User: The target is a glutaredoxin family protein from Luteimonas.

Target sequence: MKRVQAGLIGVFALAGVALAYWYAGPRERADLPPVQVEVGDYAAFHDPVGSRVVLYTLASCPICGVAKETLDALGVEYVERSLDDTPSLREDVRALGARSVPLMIAGRHKVEGFDRQVFRDTLEAESLIPPDVR

Starting minibinder: ESLEDFAKKIGKLMEKAGFEPISAEEDEDDPNKLYVRYRRKDGDKELYYSKIFDEDGEFKVKLAPYSDDPNFLKNAKPLTEDEVRKKLGLDDQ

Predicted starting complex, target first:
């Protein structure tokens, strides 16, 4: 007789819990990891702007300038959407499920917060970094 | 002095101390409040949270390490730019 009957049922239950933990891990809040990446359908935020990369910013955001410099250095074309210039853009941020800036929408990726490597990896995955970056 | 100017000054001091800003969040009700999160650059996972606000016409900041306590900034002392510089050990520059 094989030794997998009871253990197999237990393994499925544990694997199911582990899979749910990996998939539904803690979401970012004030007490969560500071940079969040999600994959989704963001056409509603690209099409009106005419850009595959949209960056939401605030003038008072001390890292938003570095985020722009990072995109510029990578040769990435993007549209900056300043919440200061257009208060109604706060509705976009809320509709995107975000609370903080910089908020980048790059193709099918949403990045809330700034990390240089996360920006680079996301833009590479979307094929948005020009070849032979000059 | 504007919120933008004060937040950039604090960000520069935090960068000199080996931290980098990651994100900024507006207060829902007060346009003169700003929440900024920082991370240590050198792979230390230490996170600092800050609350910038106007106190009697002068911007101040509370700084505290990350905590699960929802009131973790409540008891932090409001600091001026110069007090932040001293707290971070930068006052000799």
């Amino acid at each position: 007789m094989k030794r997998v009957q009871a253990g197999l049922i237990g393994v499925f239950a544990l694997a199911g819990v582990a899979l749910a933990y990996w998939y539904a891990g803690p979401r970012e809040r004030a007490d969560l990891p500071p940079v969040q990446v999600e994959v989704g359908d963001y056409a509603a935020f690209h099409d009106p702007v005419g850009s595959r990369v949209v960056l939401y910013t605030l003038a008072s955001c001390p890292i938003c300038g570095v985020a722009k410099e990072t995109l510029d250095a990578l040769g990435v074309e993007y549209v900056e959407r300043s919440l200061d210039d257009t208060p109604s853009l706060r509705e976009d941020v809320r509709a995107l499920g975000a609370r903080s800036v910089p908020l980048m929408i790059a193709g099918r990726h949403k990045v809330e917060g700034f990390d240089r490597q996360v920006f680079r990896d996301t833009l590479e995955a979307e094929s948005l970094i020009p070849p032979d970056v000059r | 002095e504007s919120l933008e100017d004060f937040a950039k000054k604090i960000g520069k001091l935090m960068e000199k101390a080996g931290f980098e800003p990651i994100s900024a969040e507006e207060d829902e009700d007060d346009p003169n409040k700003l929440y900024v999160r920082y991370r240590r650059k050198d792979g230390d996972k230490e996170l600092y949270y800050s609350k910038i606000f106007d106190e009697d016409g002068e911007f101040k900041v509370k700084l505290a390490p990350y905590s699960d306590d929802p009131n973790f900034l409540k008891n932090a002392k409001p600091l001026t730019e110069d007090e932040v510089r001293k707290k971070l050990g930068l006052d000799d520059q």

All structures here are computed, and so is every verdict on whether a mutation strengthens, weakens or maintains binding.

What does Arg37→Ala/Ser67→Asp do to the binder?

Reply: Predicted affinity is about the same, so the starting design remains the incumbent. Arg37, on the binder's second strand, lies against target Pro34 and hydrogen-bonds to its backbone. Alanine does neither, which suggests these contacts are dispensable. Loop position 67 has no lasting target contact with either residue.

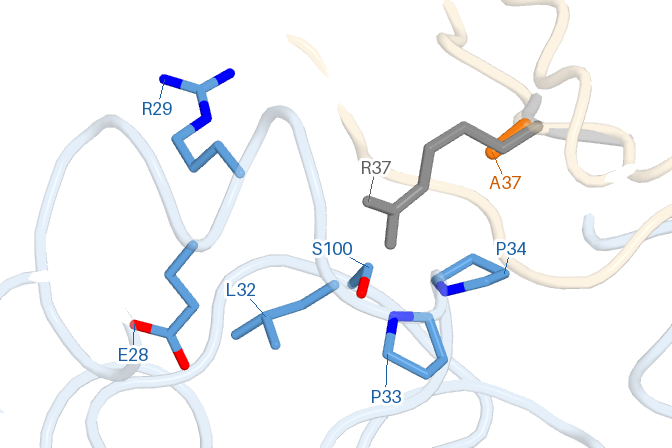
Arg37→Ala near target Leu32, Pro33 and Pro34, with the old side chain gray, the new one orange and target residues blue. In every panel, a dashed line is a polar contact in that particular model; some don't hold up in repeat predictions, and the text doesn't count them.

User: What about Glu25→Leu/Arg39→Met?

Reply: This mutant is expected to be a much weaker binder. On the first strand, leucine keeps Glu25's contacts with target Arg99 and Ser100 and adds Leu32, but cannot form the salt bridge to Arg99. On the second, methionine gives up Arg39's salt bridge to target Asp115. Binder Arg37 also loses target Pro34. Neither mutation can be singled out as the cause.

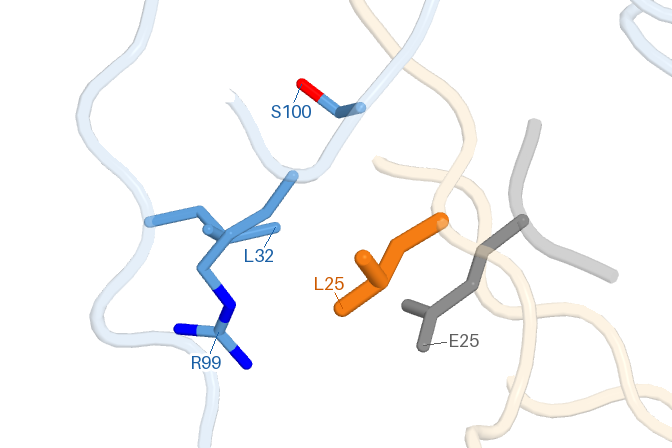
Glu25→Leu with target Leu32, Arg99 and Ser100.

User: And Ile22→Val/Glu28→Asp?

Reply: It performs on par with the incumbent in silico. Like isoleucine, valine at first-strand position 22 touches target Pro34 and pairs with the backbone of Phe114, a bond that needs no particular side chain. Binder loop residue 28 stays unengaged, and Arg37 again lets go of target Pro34.

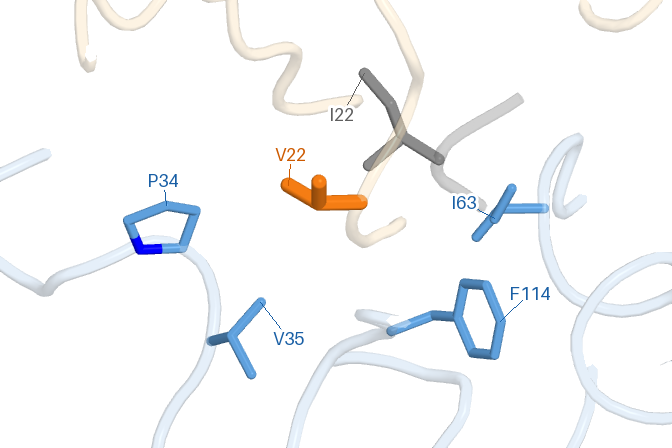
Ile22→Val with target Pro34, Val35, Ile63 and Phe114.

User: How does Glu26→Arg fare?

Reply: Predicted affinity decreases. Glu26, on the first strand, rests on target Leu58 and forms a salt bridge with Arg90. Arginine keeps Leu58, hydrogen-bonds to target Ser60 and pairs with Asp84, while binder Glu28 finds target Arg94. These gains apparently fail to make up for reversing the charge near Arg90.

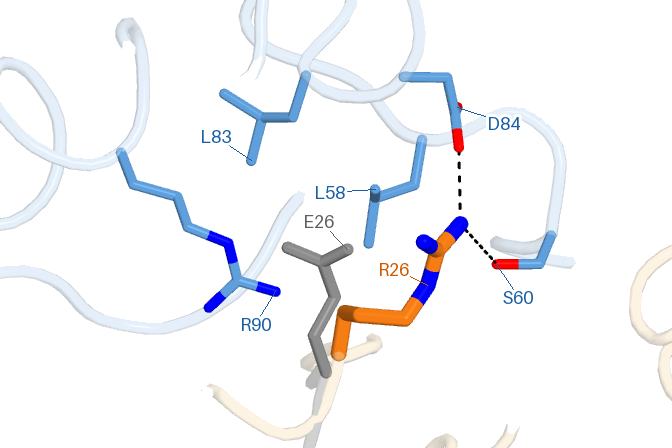
Glu26→Arg with target Leu58, Ser60, Asp84 and Arg90.

User: What happens with Lys8→Gln?

Reply: The mutant is predicted to bind more tightly and becomes the incumbent. Lys8, in the first helix, only grazes target Ala59. Glutamine hydrogen-bonds to the backbone of target Ala59 and Cys61, and binder Ala7 settles against target Ser60. An amide can both donate and accept hydrogen bonds, which probably suits this loop's exposed backbone.

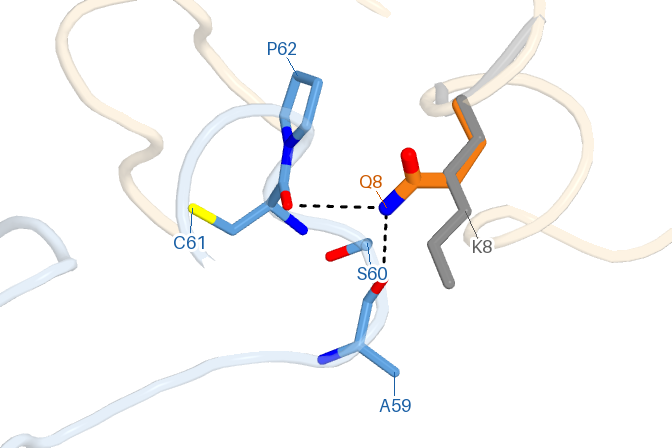
Lys8→Gln with target Ala59, Ser60, Cys61 and Pro62, the old binder overlaid on the new pose.

User: With Gln8 in place, what does Arg37→Ala/Lys74→Tyr do?

Reply: Predicted binding hardly changes, and the incumbent stays. Here Arg37 sits near the like-charged target Arg29, and alanine removes that encounter without adding contacts. Loop position 74 engages nothing either way. Binder Gln8 gains target Pro62 but loses its bond to Ala59, and binder Ala7 leaves target Ser60.

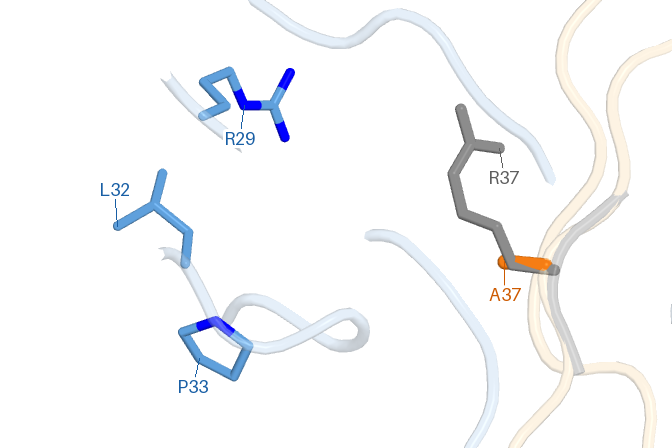
Arg37→Ala with target Arg29, Leu32 and Pro33.

User: And Ala24→Asp?

Reply: It is predicted to diminish binding sharply. Ala24, on the first strand, nestles against target Cys61 and makes a backbone hydrogen bond with Val101. With aspartate, no reliable binding arrangement emerges, so there are no new contacts to interpret. The site plausibly lacks room for a larger side chain, especially a charged one.

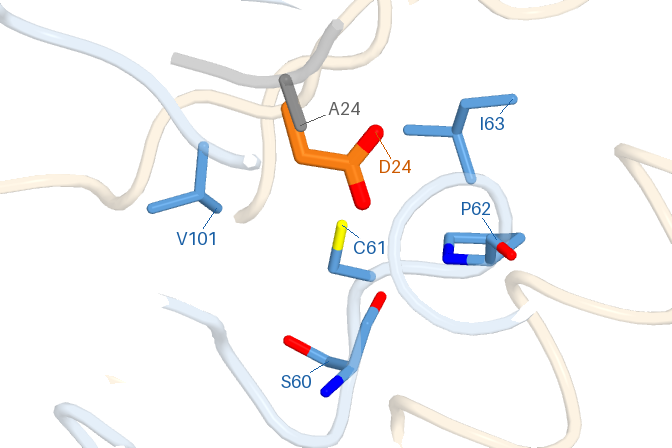
Ala24→Asp with target Ser60, Cys61, Pro62 and Val101.

User: What about Pro21→Leu/Lys62→Asp?

Reply: This pair underperforms in silico. Leucine covers target Pro62 and Ile63 just as the first strand's Pro21 does, and binder position 62, on the fourth strand, has no steady partner before or after. Binder Gln8 gains target Pro62, while Arg39 lies less closely against target Asp115. The contacts offer no clear explanation.

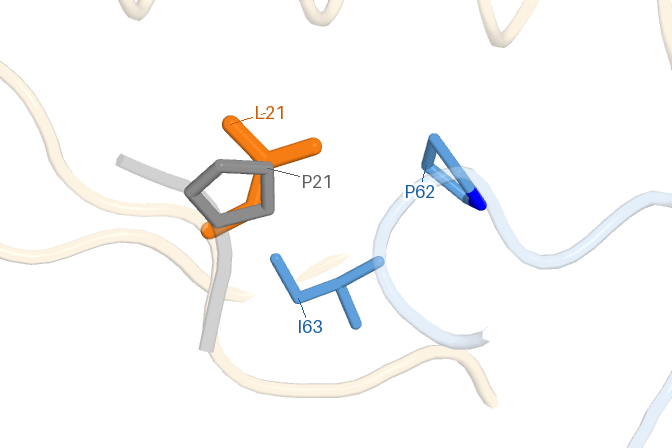
Pro21→Leu with target Pro62 and Ile63.

User: How about Glu4→Asn/Tyr66→Asn?

Reply: Predicted affinity holds steady, though the pose shifts. In the first helix, Asn4 keeps glutamate's contacts with target Ala59 and Ser60 and adds a hydrogen bond to the Ser60 backbone. Loop residue Tyr66 hydrogen-bonds to target Asp31, whereas asparagine only brushes Arg27, Arg29 and Ala30. Gain and loss may cancel, or both may matter little.

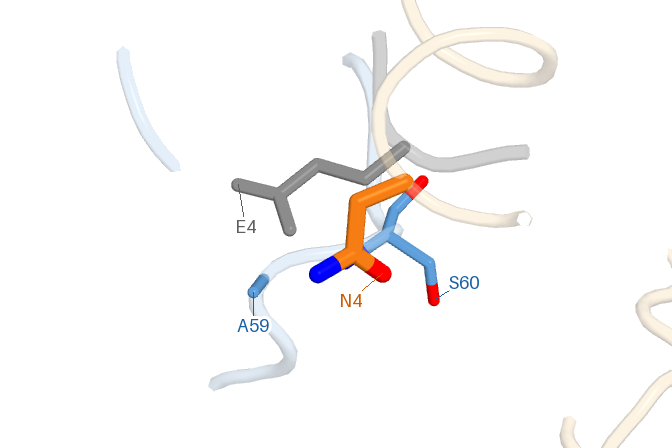
Glu4→Asn with target Ala59 and Ser60.

User: What does Arg39→Leu/Lys74→Asp do?

Reply: It is expected to be a stronger binder and takes over as the incumbent. Position 39 trades its salt bridge to target Asp115 for nonpolar contact with Pro34, while position 74 stays off the interface. The pose shifts, bringing binder Gln8 against target Pro62 and binder Glu20 against target Ile63. Leucine's fit on the proline ring may help, but Asp74 could contribute through overall charge.

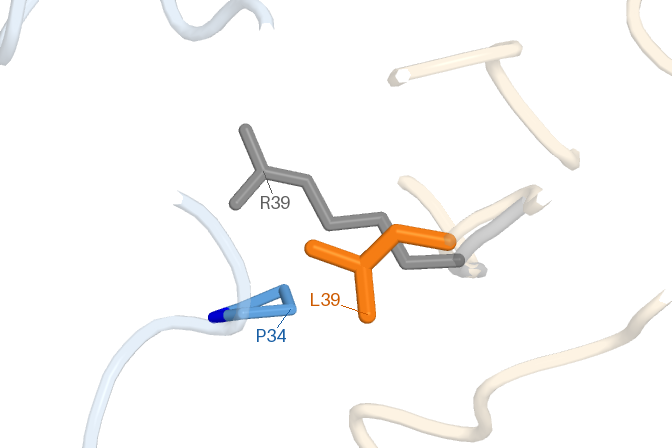
Arg39→Leu with target Pro34, the old binder overlaid on the new pose.

User: Building on that design, what about Ala7→Glu/Glu28→Asp?

Reply: Predicted affinity decreases steeply. Helix residue Ala7 sits on target Ser60, but glutamate lies against Pro62 instead. The binder shifts, and Gln8 loses its bonds to target Ala59 and Cys61 and its contact with Pro62. Binder Asp28 has no lasting contact and was tolerated earlier, so crowding by Glu7 is the likelier cause.

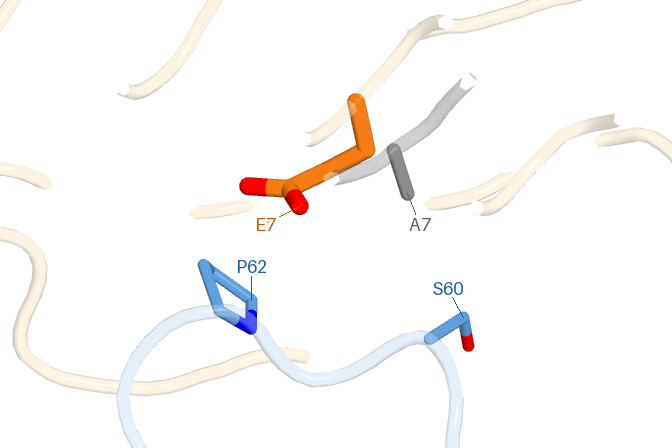
Ala7→Glu with target Ser60 and Pro62.

User: And Tyr66→Phe?

Reply: Expected binding is essentially unchanged. In the incumbent, this loop tyrosine only skims target Gln5, Leu8 and Tyr23. Phenylalanine rests on target Glu28 in a shifted pose. Its partners vary between models, suggesting a peripheral position.

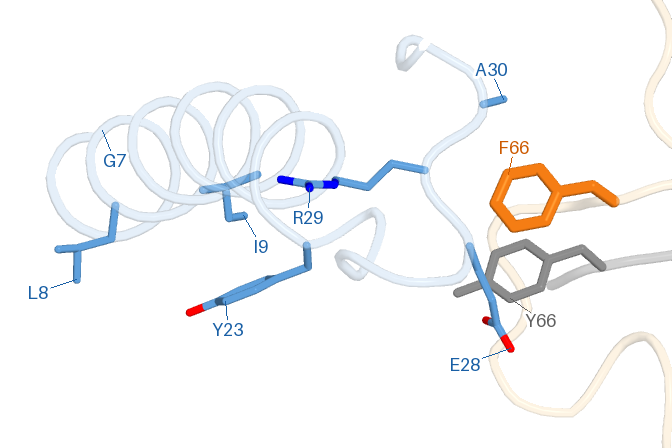
Tyr66→Phe with target Leu8, Tyr23, Glu28 and Ala30.

User: How does Pro21→Trp/Leu34→Ser do?

Reply: It is predicted to bind far more weakly. Trp21 extends proline's contacts with target Pro62 and Ile63 to Val66. On the second strand, Ser34 replaces leucine's packing on target Ser60 with a hydrogen bond. The pose shifts: binder Glu4 leaves target Ser60 for a salt bridge with Lys68, binder Glu20 nears the like-charged target Asp115, and Gln8 loses its backbone bonds. Either mutation could be responsible.

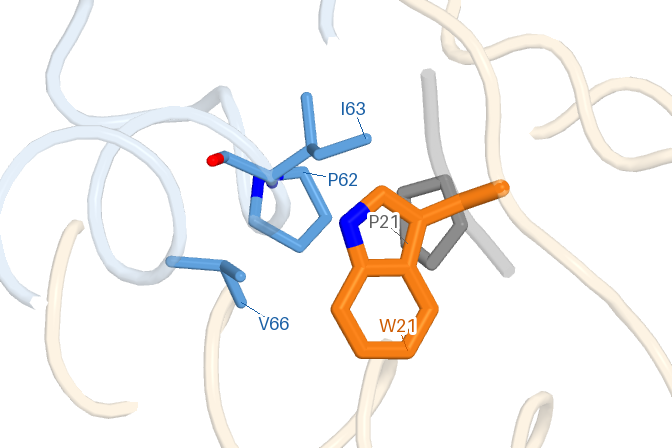
Pro21→Trp with target Pro62, Ile63 and Val66.

User: What about Glu4→Val/Asp27→Ser?

Reply: The mutant roughly matches the incumbent in silico. Val4 touches target Ala59 and Ser60 as glutamate does, so charge seems unnecessary there. Loop position 27 has no steady contact in either form. A shift takes binder Leu3 off target Ser60 and Gln8 off target Pro62, at no evident cost.

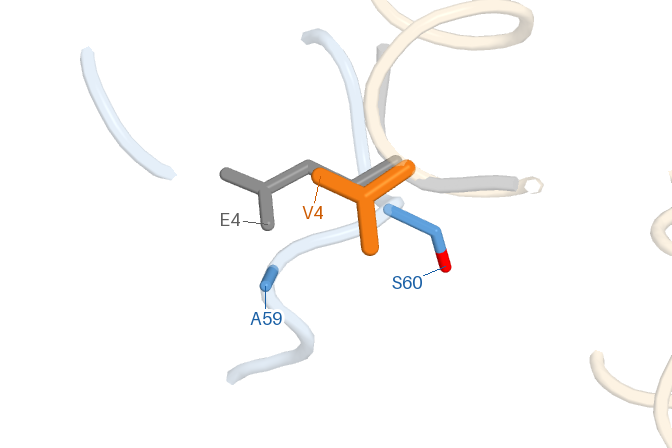
Glu4→Val with target Ala59 and Ser60.

User: And Leu34→Tyr?

Reply: This mutation is predicted to diminish binding greatly. Tyrosine keeps leucine's contact with target Ser60 and adds hydrogen bonds to its side chain and to the backbone of Ser60 and Cys61. The binder shifts, however, and its Leu3, Gln8 and Glu20 lose their packing on target Ser60, Pro62 and Ile63, respectively. As with serine, polar bonds seem a poor substitute for leucine's fit.

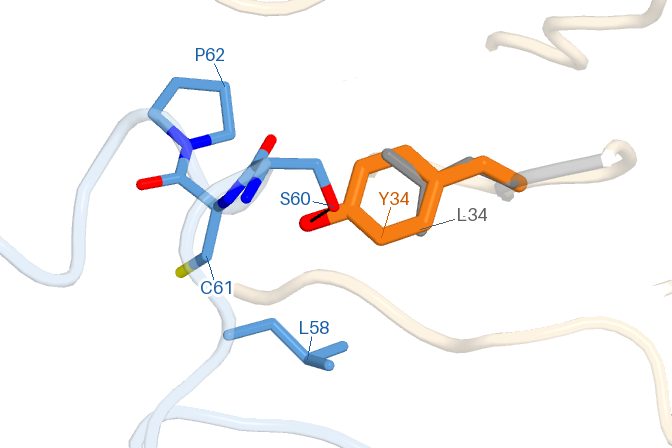
Leu34→Tyr with target Leu58, Ser60, Cys61 and Pro62.

User: What does Ala24→Val do?

Reply: Predicted affinity decreases by a wide margin. Valine retains alanine's contact with target Cys61 and its backbone bond to Val101, but the pose shifts and binder Leu3, Gln8 and Glu20 lose the same packing as in the previous mutant. Even an uncharged, branched side chain appears too big here.

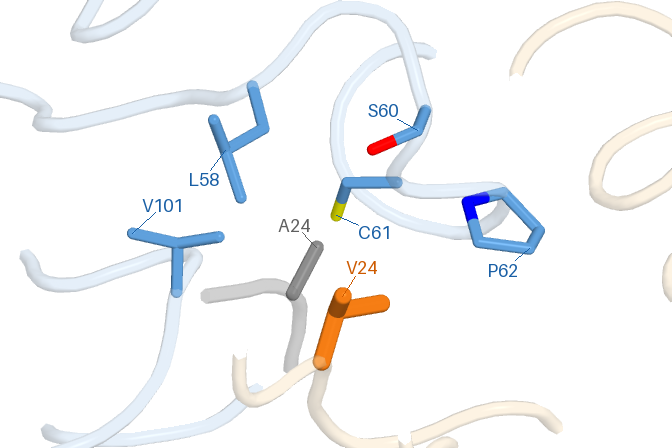
Ala24→Val with target Leu58, Cys61, Pro62 and Val101.

User: How about Leu47→Met/Tyr49→Trp?

Reply: It is predicted to bind about as tightly as the incumbent. On the third strand, Met47 settles onto target Pro34, which leucine only grazes, and Trp49 reaches target Pro26, where tyrosine has no steady partner. The pose shifts, and the added contact brings no clear benefit.

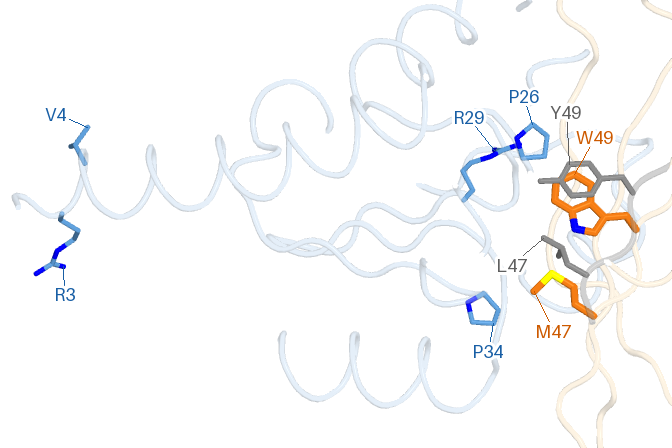
Leu47→Met/Tyr49→Trp with target Pro26, Arg29 and Pro34.

User: And Glu20→Asp/Ala24→Phe?

Reply: The pair underperforms badly in silico. On the first strand, the shorter Asp20 loses glutamate's contact with target Ile63. Phe24 keeps the backbone bond to target Val101 and spreads beyond Cys61 onto Leu58, Ser60, Pro62 and Val101, but the binder docks differently. Bulk at position 24 is the likely problem, given the other substitutions there, although Asp20 may contribute.

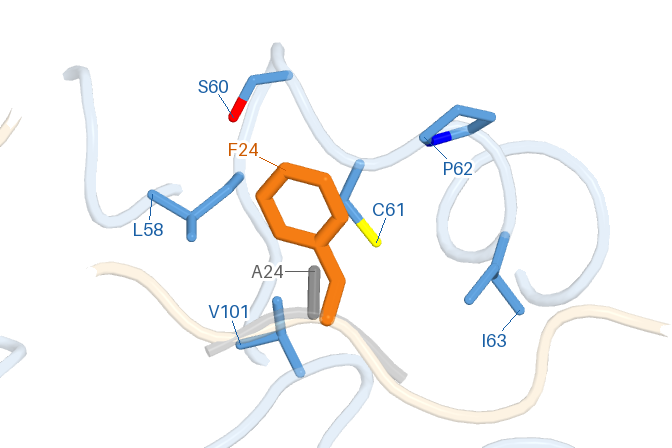
Ala24→Phe with target Leu58, Ser60, Cys61, Pro62 and Val101.

User: What about Glu15→Gln?

Reply: Predicted affinity stays level, and the incumbent is kept. The pose shifts, but either residue at this first-helix position only brushes target Ile63, so the charge seems to matter little.

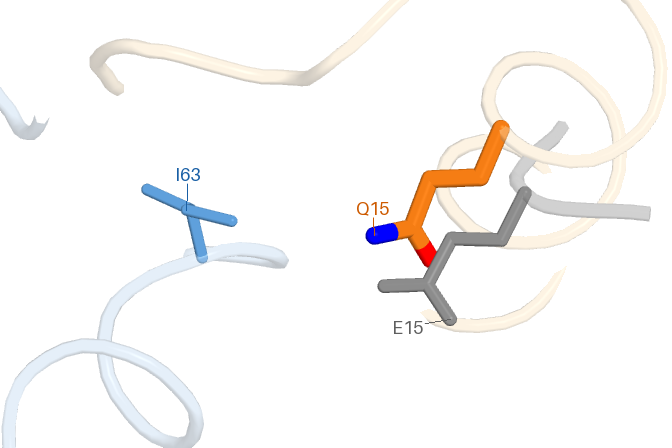
Glu15→Gln with target Ile63.

User: Which design comes out best, and what does this target want?

Reply: The best carries Lys8→Gln/Arg39→Leu/Lys74→Asp. It is predicted to bind far more tightly than the starting design, with a confidently modelled interface.

Final sequence: ESLEDFAQKIGKLMEKAGFEPISAEEDEDDPNKLYVRYLRKDGDKELYYSKIFDEDGEFKVKLAPYSDDPNFLDNAKPLTEDEVRKKLGLDDQ

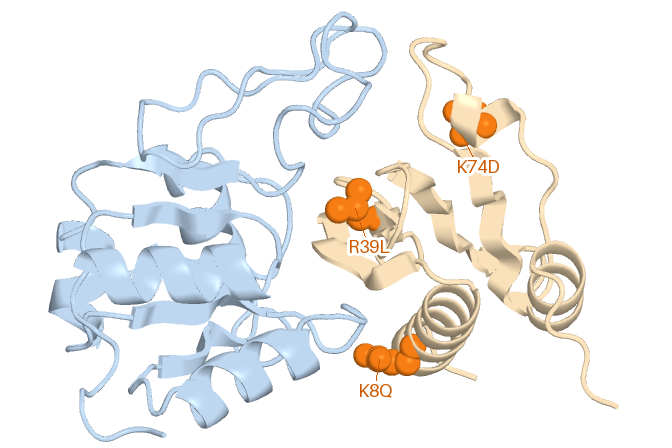
The final complex, with the target pale blue, the binder pale orange and side chains that differ from the start as orange spheres.

The predictions favor a close fit around the target's loop from Leu58 to Ile63. On the binder, that means an amide at position 8 to hydrogen-bond with the loop's backbone, alanine at 24 and probably at 7, leucine at 34 and probably proline at 21, with Leu3 and Val36 also lining the loop.

Binder residues 22 and 24 pair with the backbone of target Phe114 and Val101. An acidic residue is favored at 26, facing target Arg90. Glu25 is worth keeping beside target Arg99, although their salt bridge is absent from the final model. Leucine at 39, against target Pro34, is favored in combination with Asp74. Binder positions 4, 15, 37, 47, 49 and 66 tolerate the substitutions tried.

The predictions argue against enlarging binder position 24, placing a long acidic side chain at 7, reversing the charge at 26 or putting polar groups at 34. Extra contacts at one residue are no guarantee of tighter predicted binding, particularly when they disturb the fit around the target's loop.